# Interface mutations in a minibinder against ubiquitin-conjugating enzyme E2 G2

The target was ubiquitin-conjugating enzyme E2 G2.

Target sequence: MVFPHSAPSGCSPPQQELTLNPPEGIVAGPMNEENFFEWEALIMGPEDTCFEFGVFPAVLSFPLDYPLSPPKMRFTCEMFHPNIYPDGRVCISILHAPGDDPMGYESSAERWSPVQSVEKILLSVVSMLAEPNDESGANVDASKMWRDDREQFYKIAKQIVQKSLGL

Starting binder sequence: MKTIEEFYEKIRERAKKVNKKFPLSEEGIKRLAKFFFFLYEWYYKSGAPEILEKKIDKVLKKLLKQ

Structure prediction before any mutation:
């Protein structure tokens, strides 16, 4: 699905970013043609990784001042990942504006800036599914299991893949 | 395959061939069909559609293990 280049200021969704081919394994776009600030996404877990071939629906919600502020992203299916809250909200550095704390977070990871893209957000999400890390601790149980019982984590990840497809 | 409904039928038929005993739910079929339909529209429609067909089969075999 190819969207035309948009001219609206500040209130326009990232239509220009979708004129590029999206990364393989991710499809995303506005839920309907009347509201470009709400997007649906389907994210497939990469082959040979713990969430392999699961297909995970998510919603991206763009603020009115996009791209000055990042979108919010939430999975709408059950997930089990250190950087995903139990209610599905995604907590990774690229989704955080530099102004969340006046002193800022010290981080080796990229933060949001107006030059970031939806493609880069989605690639970061795929990367965290492929190679989980304990960056944010958004899900305490998943974070602990990733550190302390990796085999159980992989077992649950497989169950999450199965649930994503009603297996 | 030109429509999402054709992908829906394709996924259902191929999933049954891989594993008749543990079929995908209707929601799972819809989700996979939607995913592959948009992959087709974005990547494979004008390029190498046979590669997408092989990917569909690989994904279904891996998910549904015989």
């Amino acid at each position: 699905m190819v969207f035309p280049h948009s001219a609206p200021s500040g209130c326009s969704p990232p239509q220009q970013e979708l004129t590029l081919n999206p990364p393989e394994g991710i499809v995303a776009g506005p839920m309907n043609e009347e509201n470009f600030f709400e997007w649906e996404a389907l994210i497939m877990g990469p082959e040979d990784t713990c969430f392999e071939f699961g297909v995970f629906p998510a919603v991206l919600s763009f603020p009115l001042d996009y791209p000055l502020s990042p979108p919010k992203m939430r999975f709408t299916c059950e997930m089990f990942h250190p950087n995903i809250y139990p209610d599905g909200r995604v907590c990774i550095s690229i989704l955080h504006a530099p102004g969340d704390d006046p002193m800022g977070y010290e981080s080796s990871a990229e933060r949001w800036s107006p030059v970031q893209s939806v493609e880069k957000i989605l690639l970061s999400v795929v990367s965290m599914l492929a190679e989980p890390n304990d960056e944010s601790g958004a899900n305490v149980d998943a974070s602990k299991m990733w550190r302390d019982d990796r085999e159980q984590f992989y077992k649950i990840a497989k169950q999450i893949v199965q649930k994503s497809l009603g297996l | 395959m030109k429509t999402i409904e054709e992908f829906y039928e394709k996924i259902r038929e191929r999933a049954k061939k891989v594993n008749k005993k543990f079929p995908l739910s209707e929601e799972g079929i819809k989700r996979l069909a939607k995913f592959f339909f948009f992959l087709y529209e974005w990547y494979y429609k004008s390029g190498a559609p046979e590669i997408l067909e092989k990917k569909i089969d690989k994904v279904l075999k891996k998910l549904l293990k015989q």

All structures and binding effects described here were predicted by a model, and none is an experimental finding.

## Helix 2 and the preceding loop

The first step combined the binder mutations L24K and L39F and was predicted to destabilize the complex greatly. In the binder's loop, L24 had rested against target L167, whereas lysine found no lasting partner, and neighbouring S25 lost its backbone hydrogen bond to target G166. On helix 2, F39 kept the leucine's contact with target V27 and added target P22. Placing a charge beside the target's nonpolar C-terminal leucine may have been the cost, although neither mutation was tested alone.

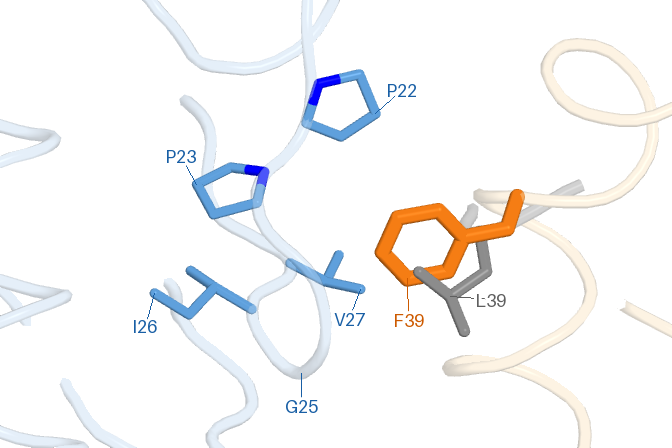
L39F near target P22, I26 and V27, with the old side chain in gray, the new one in orange and target residues in blue. Each close-up shows one of several predicted models, with close polar atoms joined by dashes; the description keeps to bonds found in a majority of the models.

G28R with R31F, both on helix 2, was also expected to hurt severely. Binder G28 had only grazed target L165, while R31 had lain across target V55 and P57 and hydrogen-bonded to the backbone of target S164. The variant could not be placed reliably on the target, leaving its contacts unknown. Crowding at the glycine site and loss of the arginine's hydrogen bond were both plausible causes.

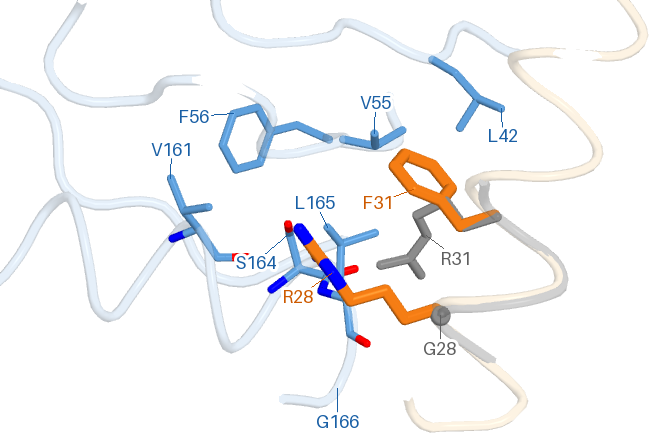
R31F and G28R, laid onto the earlier design's pose, near target V55, S164 and L165.

F35W was predicted to be strongly destabilizing. Binder F35 had occupied a largely hydrophobic patch formed by target G25, I26, V27, L42, M44 and V55. Tryptophan lost touch with target I26 and V55, and binder V59 parted from target M44, although binder W42 gained target L20. The larger indole probably could not settle into the space that held a phenyl ring.

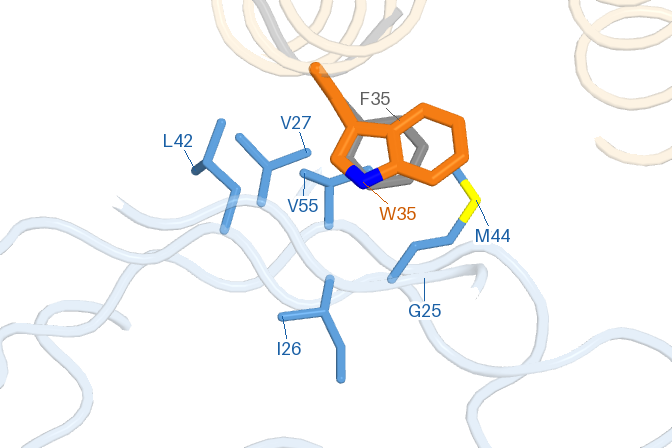
F35W among target G25, I26, V27, L42, M44 and V55.

A large destabilization was predicted for L32G. This helix 2 leucine had leaned on target L165, and without it the model found no dependable binding arrangement. Glycine removes a hydrophobic side chain and also favors helices poorly, so the damage may have involved both the interface and the helix supporting it.

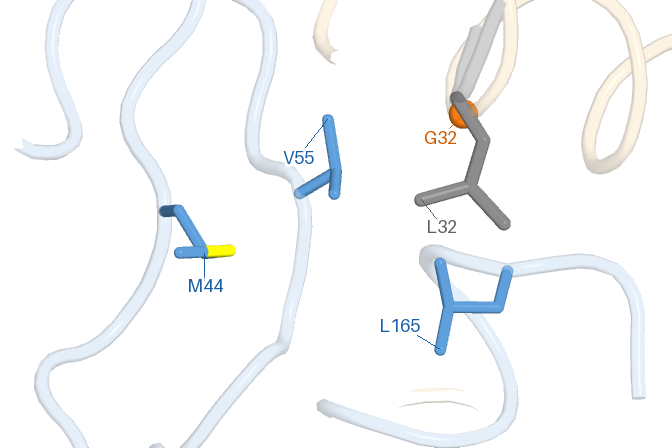
L32G beside target M44, V55 and L165.

Pairing F35Y with W42K left predicted stability about the same, and the starting design remained the running best. Y35 gave up target I26 and V55, as tryptophan had, but hydrogen-bonded to the backbone of target G25. Binder W42 had touched target V2, L18 and P22, whereas lysine bonded to the backbone of target A28. The salt bridge from binder K55 to target E24 disappeared. The new hydrogen bonds may have offset these losses, or one mutation may have masked the other.

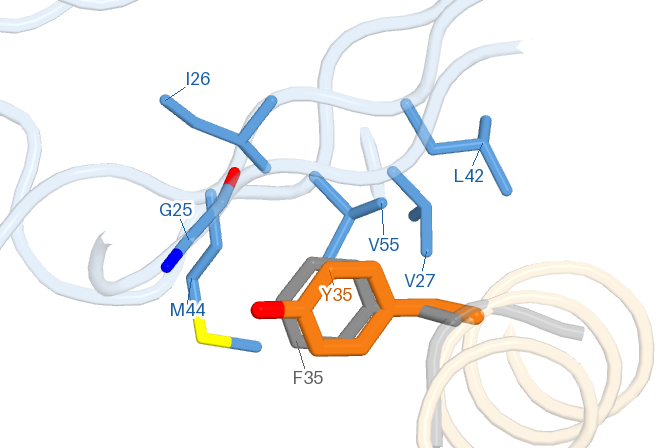
F35Y with target G25, V27, L42 and M44.

R31F, now made alone, was expected to hurt badly. Phenylalanine could not reproduce the arginine's hydrogen bond to the backbone of target S164, and no trustworthy structure emerged to show whether it still covered target V55 and P57. This mutation was therefore sufficient for a large loss without G28R. The site appeared to suit a long, flexible side chain with a polar tip.

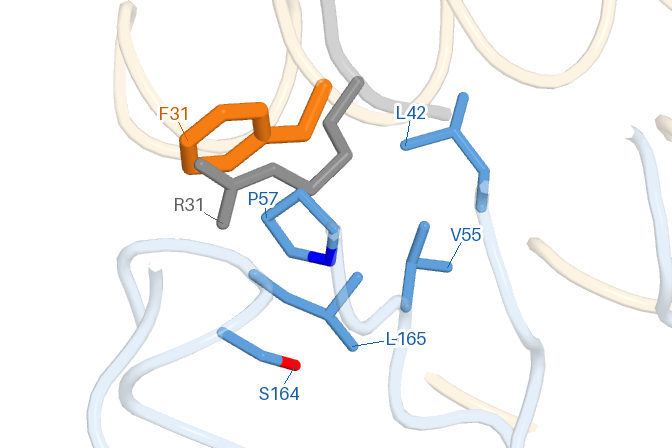
R31F near target V55, P57 and S164.

The next step, F35L, was predicted to destabilize the complex, though less than F35W. Leucine retained target G25, V27 and M44 but no longer reached I26, L42 or V55. Binder S25 also moved its backbone hydrogen bond from target G166 to L165. Taken together, the variants at position 35 suggested that a single six-membered aromatic ring fitted best, with leucine too small and tryptophan too bulky.

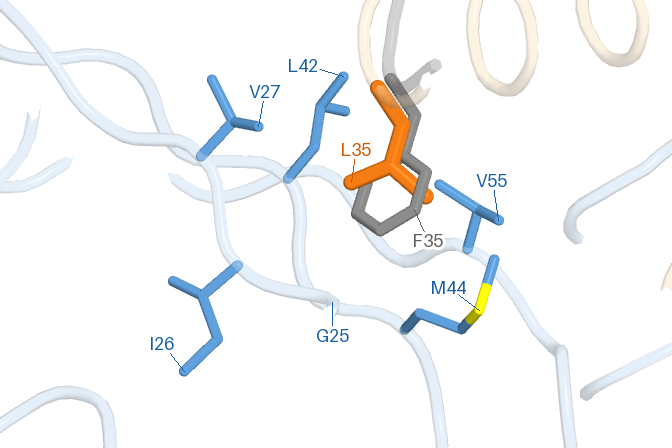
F35L among target G25, I26, V27, L42, M44 and V55.

## Helix 3 and the flanks of the central patch

Y43N and V59F together were predicted to destabilize the complex markedly. On helix 2, Y43 had contacted target P22 and E24, and asparagine kept only P22. On helix 3, F59 met target M44 and F53 as valine had, but the binder shifted. Its K58 lost the salt bridge to target E47, its S25 bonded differently to target G166, and its F22 came against target L167. The larger residue at 59 may have levered the binder out of position, though Y43N could have contributed.

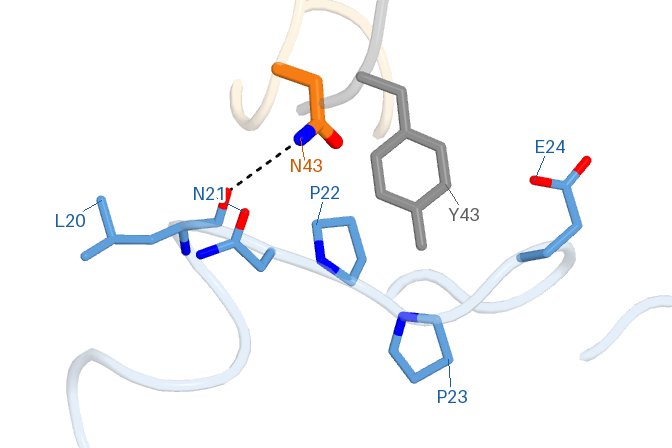
Y43N alongside the target segment from L20 to E24.

L24F with Y44F was expected neither to help nor to hurt appreciably, and was not kept. Binder F24 held on to target L167 and extended to target L165, which binder L32 relinquished, while binder P23 and L63 also reached target L167. Removing the hydroxyl from binder Y44 abolished its hydrogen bond to target E24. That bond was apparently either dispensable or compensated by the extra nonpolar contact around the target's C-terminus.

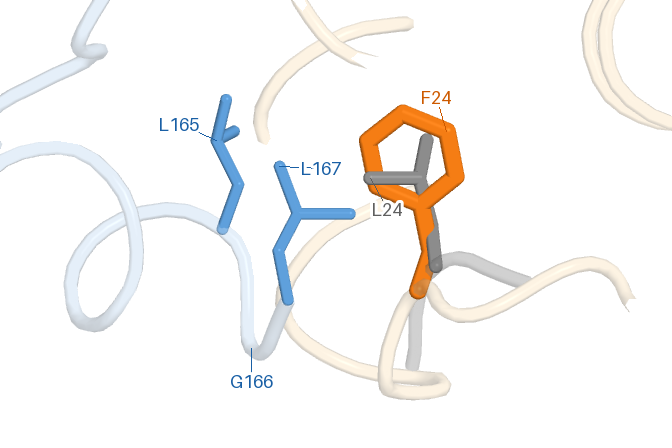
L24F beside target L165, G166 and L167.

L39Q and W42R, both on helix 2, were predicted to stabilize the complex, and this variant became the running best. Glutamine preserved the leucine's contact with target V27 and added a hydrogen bond to the backbone of target I26. Arginine gave up the tryptophan's contacts with target V2, L18 and P22 without finding a steady replacement, and binder L63 gained target L167. An amide that satisfied target backbone while still covering the valine offered a reasonable explanation, but the separate contributions of the mutations were not resolved.

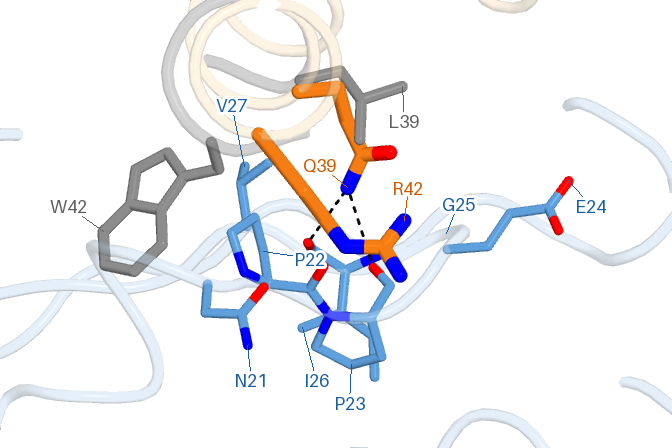
W42R and L39Q next to the target segment from N21 to V27.

On this new background, L24Y with Q39R was expected to hurt substantially. Binder L24 had been touching target L165 and L167, whereas tyrosine held neither. R39 exchanged the bond to target I26 for bonds to the backbone of target P22 and P23 and a salt bridge with target E24. On helix 3, K58 slipped off target F53 and L63 off target L167. The added polar contacts thus did not ensure a gain. As in the first step, disengagement of position 24 accompanied a large loss, but position 39 had again changed with it.

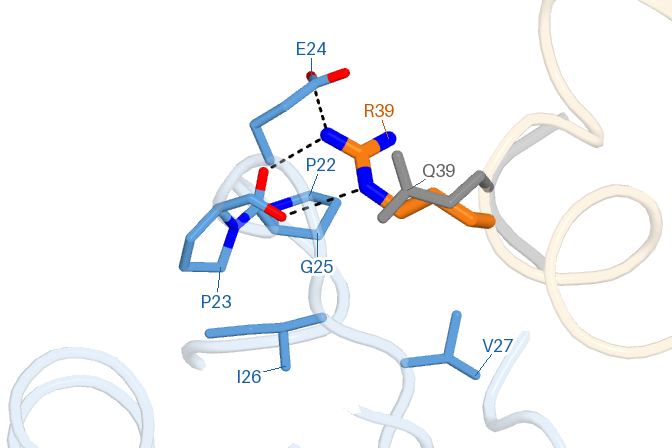
Q39R near target P22, P23, E24, I26 and V27.

For G28L with V59Y, the prediction was severe destabilization. Binder G28 had sat just within reach of target L165, and V59 had nestled against target M44 and F53. The variant gave no reliable bound structure. Every step that enlarged either position had fared poorly, which suggested tight spaces at both, although each enlargement had come with another mutation.

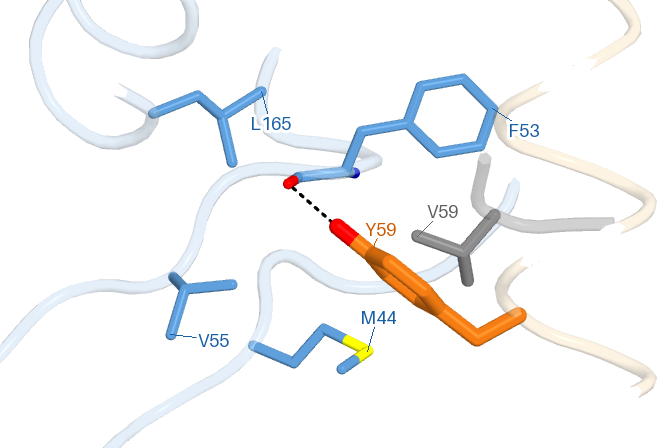
V59Y with target M44, F53, V55 and L165.

## Positions outside the contact surface

E6D, on helix 1, was expected to help and was carried into the running best alongside L39Q and W42R. Neither glutamate nor the shorter aspartate made persistent contact with the target. Elsewhere, binder F36 came to rest against target M44. A small adjustment within the helical bundle was conceivable, but the contacts at position 6 did not explain the gain.

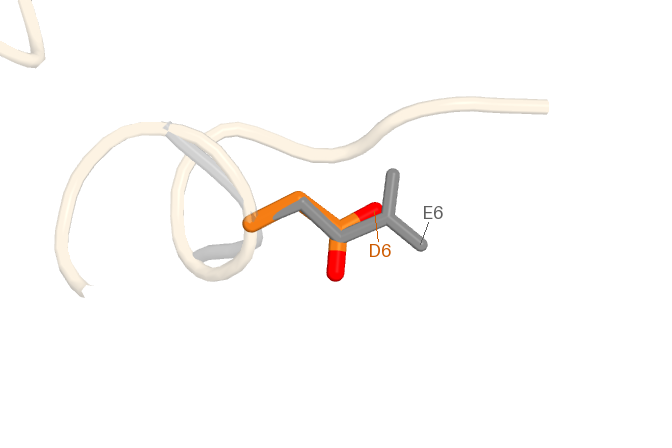
E6D on the binder, with no target residue close enough to be drawn.

The same substitution on helix 3, E50D, was predicted to destabilize the complex. This position also lacked steady target contact before and after. However, binder F35 lost target I26, binder F36 lost target M44, and a bond that binder R42 now made to the backbone of target A28 was broken. Hydrogen bonds appeared from binder Q39 to target G25 and from binder Y40 to target E24. Any effect was presumably indirect, perhaps because this site tolerated aspartate's lower helix propensity poorly.

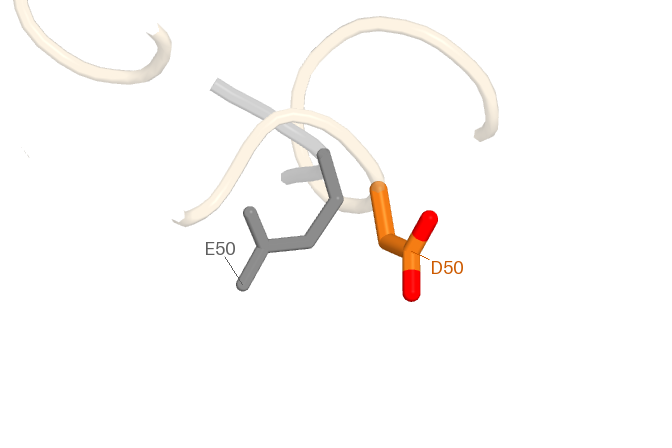
E50D on the binder, with no target residue near enough to appear.

## The rim of the interface along helix 2

F38Y combined with L64F was expected to hurt. Binder F38 had contacted target V27, and tyrosine additionally reached target M1 and F3, hydrogen-bonding to the M1 backbone. On helix 3, F64 lay against target L167, which leucine had merely brushed. Nearer the centre, binder Q39 gained a bond to target G25, but binder F35, F36 and Q39 lost their packing with target I26, M44 and V27, respectively. Peripheral gains may have come at the expense of central fit.

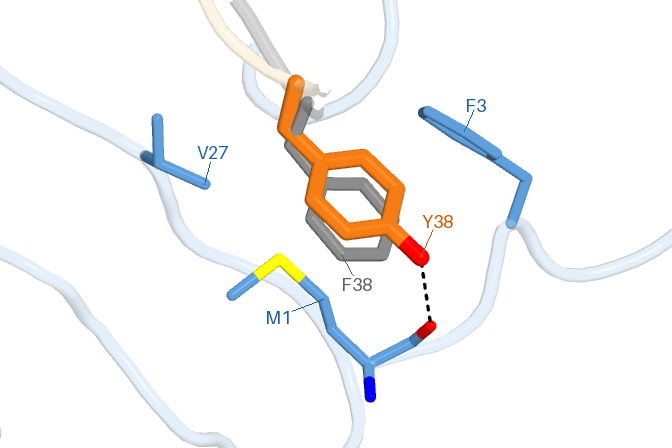
F38Y, from the variant also carrying L64F, near target M1, F3 and V27.

F38Y alone produced essentially no change in predicted stability and was not retained. Tyrosine made the same additions at target M1 and F3, while binder K62 gained a salt bridge to target D48 and binder K58 left target F53. The central packing survived. This pointed to L64F, alone or in combination with the tyrosine, as the likely liability in the preceding step.

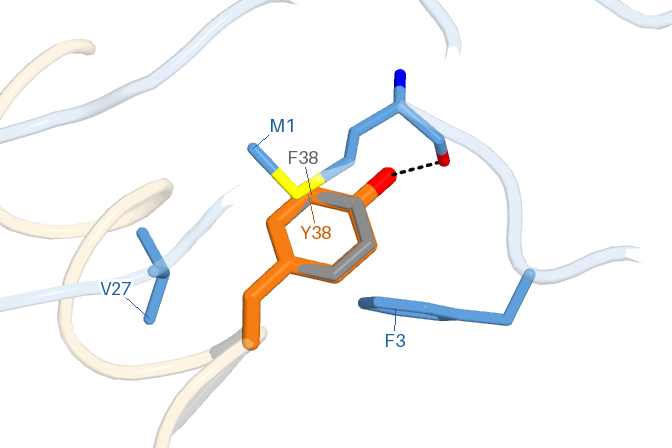
F38Y as a single mutation beside target M1, F3 and V27.

E27M was predicted to be roughly neutral, leaving the running best unchanged. The binder's glutamate had lacked a steady partner, whereas methionine lay along target S164 and L165, and binder S25 added hydrogen bonds to the backbone of target L165 and G166. These contacts brought no evident benefit, possibly because ordering a flexible side chain at the rim cost about as much as it returned.

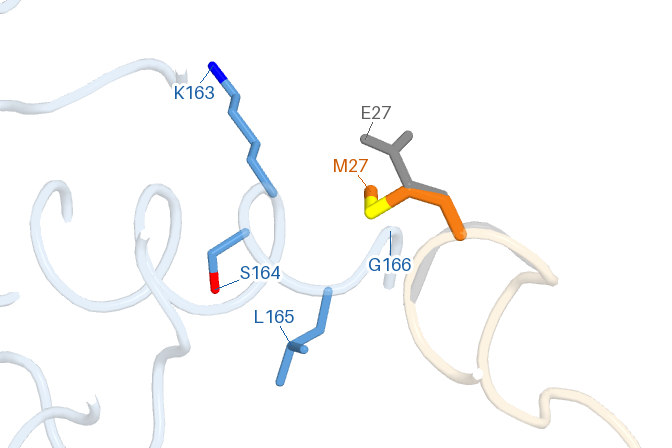
E27M near target K163, S164, L165 and G166.

Combining E27M with E41P was likewise expected to make little difference, and neither was adopted. M27 again reached target L165, while binder position 41 had no lasting target contact as either glutamate or proline. Binder S25, Q39 and Y40 gained hydrogen bonds, but binder L32, F35 and F36 lost touch with target L165, I26 and M44, respectively. Proline usually disrupts a helix, and the contacts did not clearly explain its tolerance here.

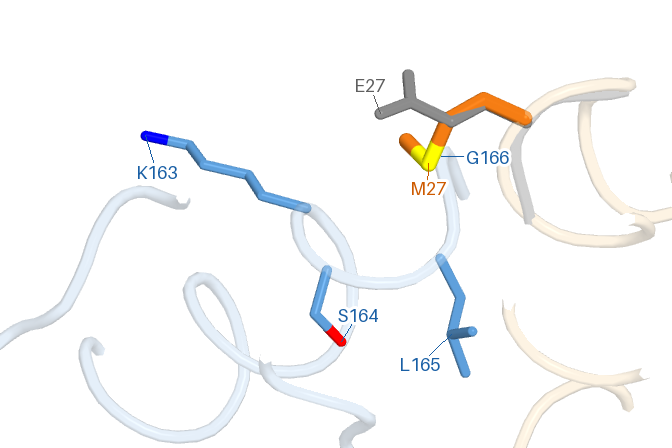
E27M, from the variant also carrying E41P, beside target K163, S164, L165 and G166.

## The interface as a whole

The best design overall carried E6D, L39Q and W42R and was predicted to form a more stable complex than the starting design.

Best binder sequence: MKTIEDFYEKIRERAKKVNKKFPLSEEGIKRLAKFFFFQYERYYKSGAPEILEKKIDKVLKKLLKQ

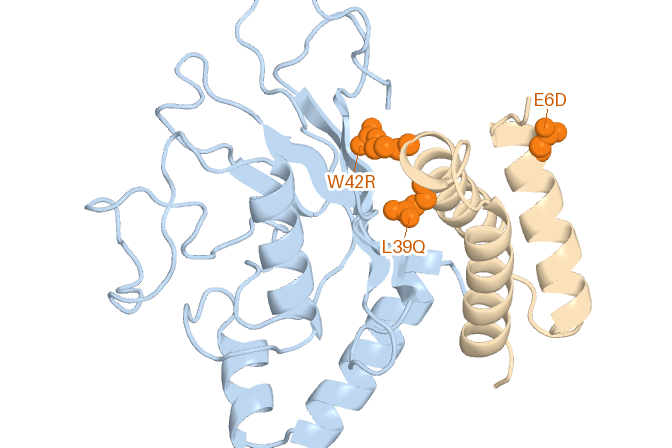
The whole final complex, with the target in pale blue, the binder in pale orange and the side chains changed by E6D, L39Q and W42R as orange spheres.

The predictions favored a binder whose helix 2 set a phenylalanine-sized ring at position 35 into the patch around target V27, L42 and M44. Beside it, they favored arginine at 31, spanning target V55 and P57 to bond with the S164 backbone, and leucine at 32 against target L165. Glutamine at 39 and arginine at 42 were favored as a pair, and in the best design both offered hydrogen bonds to the target backbone. Aspartate at binder position 6 was preferred for reasons that remained unclear.

Around this centre, the favored design kept a nonpolar residue at 24 against target L167, glycine at 28, and a compact valine at 59 against target M44 and F53. Binder K34, K55, K58 and K62 formed salt bridges with target E40, E24, E47 and E52, respectively, although those lysines were never mutated.

The predictions argued against tryptophan or leucine at binder position 35, phenylalanine at 31, glycine at 32 and aspartate at 50. Less certainly, because the mutations came in pairs, they disfavored lysine or tyrosine at 24, phenylalanine or arginine at 39, asparagine at 43, and added bulk at 28, 59 or 64. Extra contacts at the rim brought no predicted advantage, and the modelled complex appeared to depend more on a close fit at the hydrophobic centre, bordered by hydrogen bonds to the target's backbone.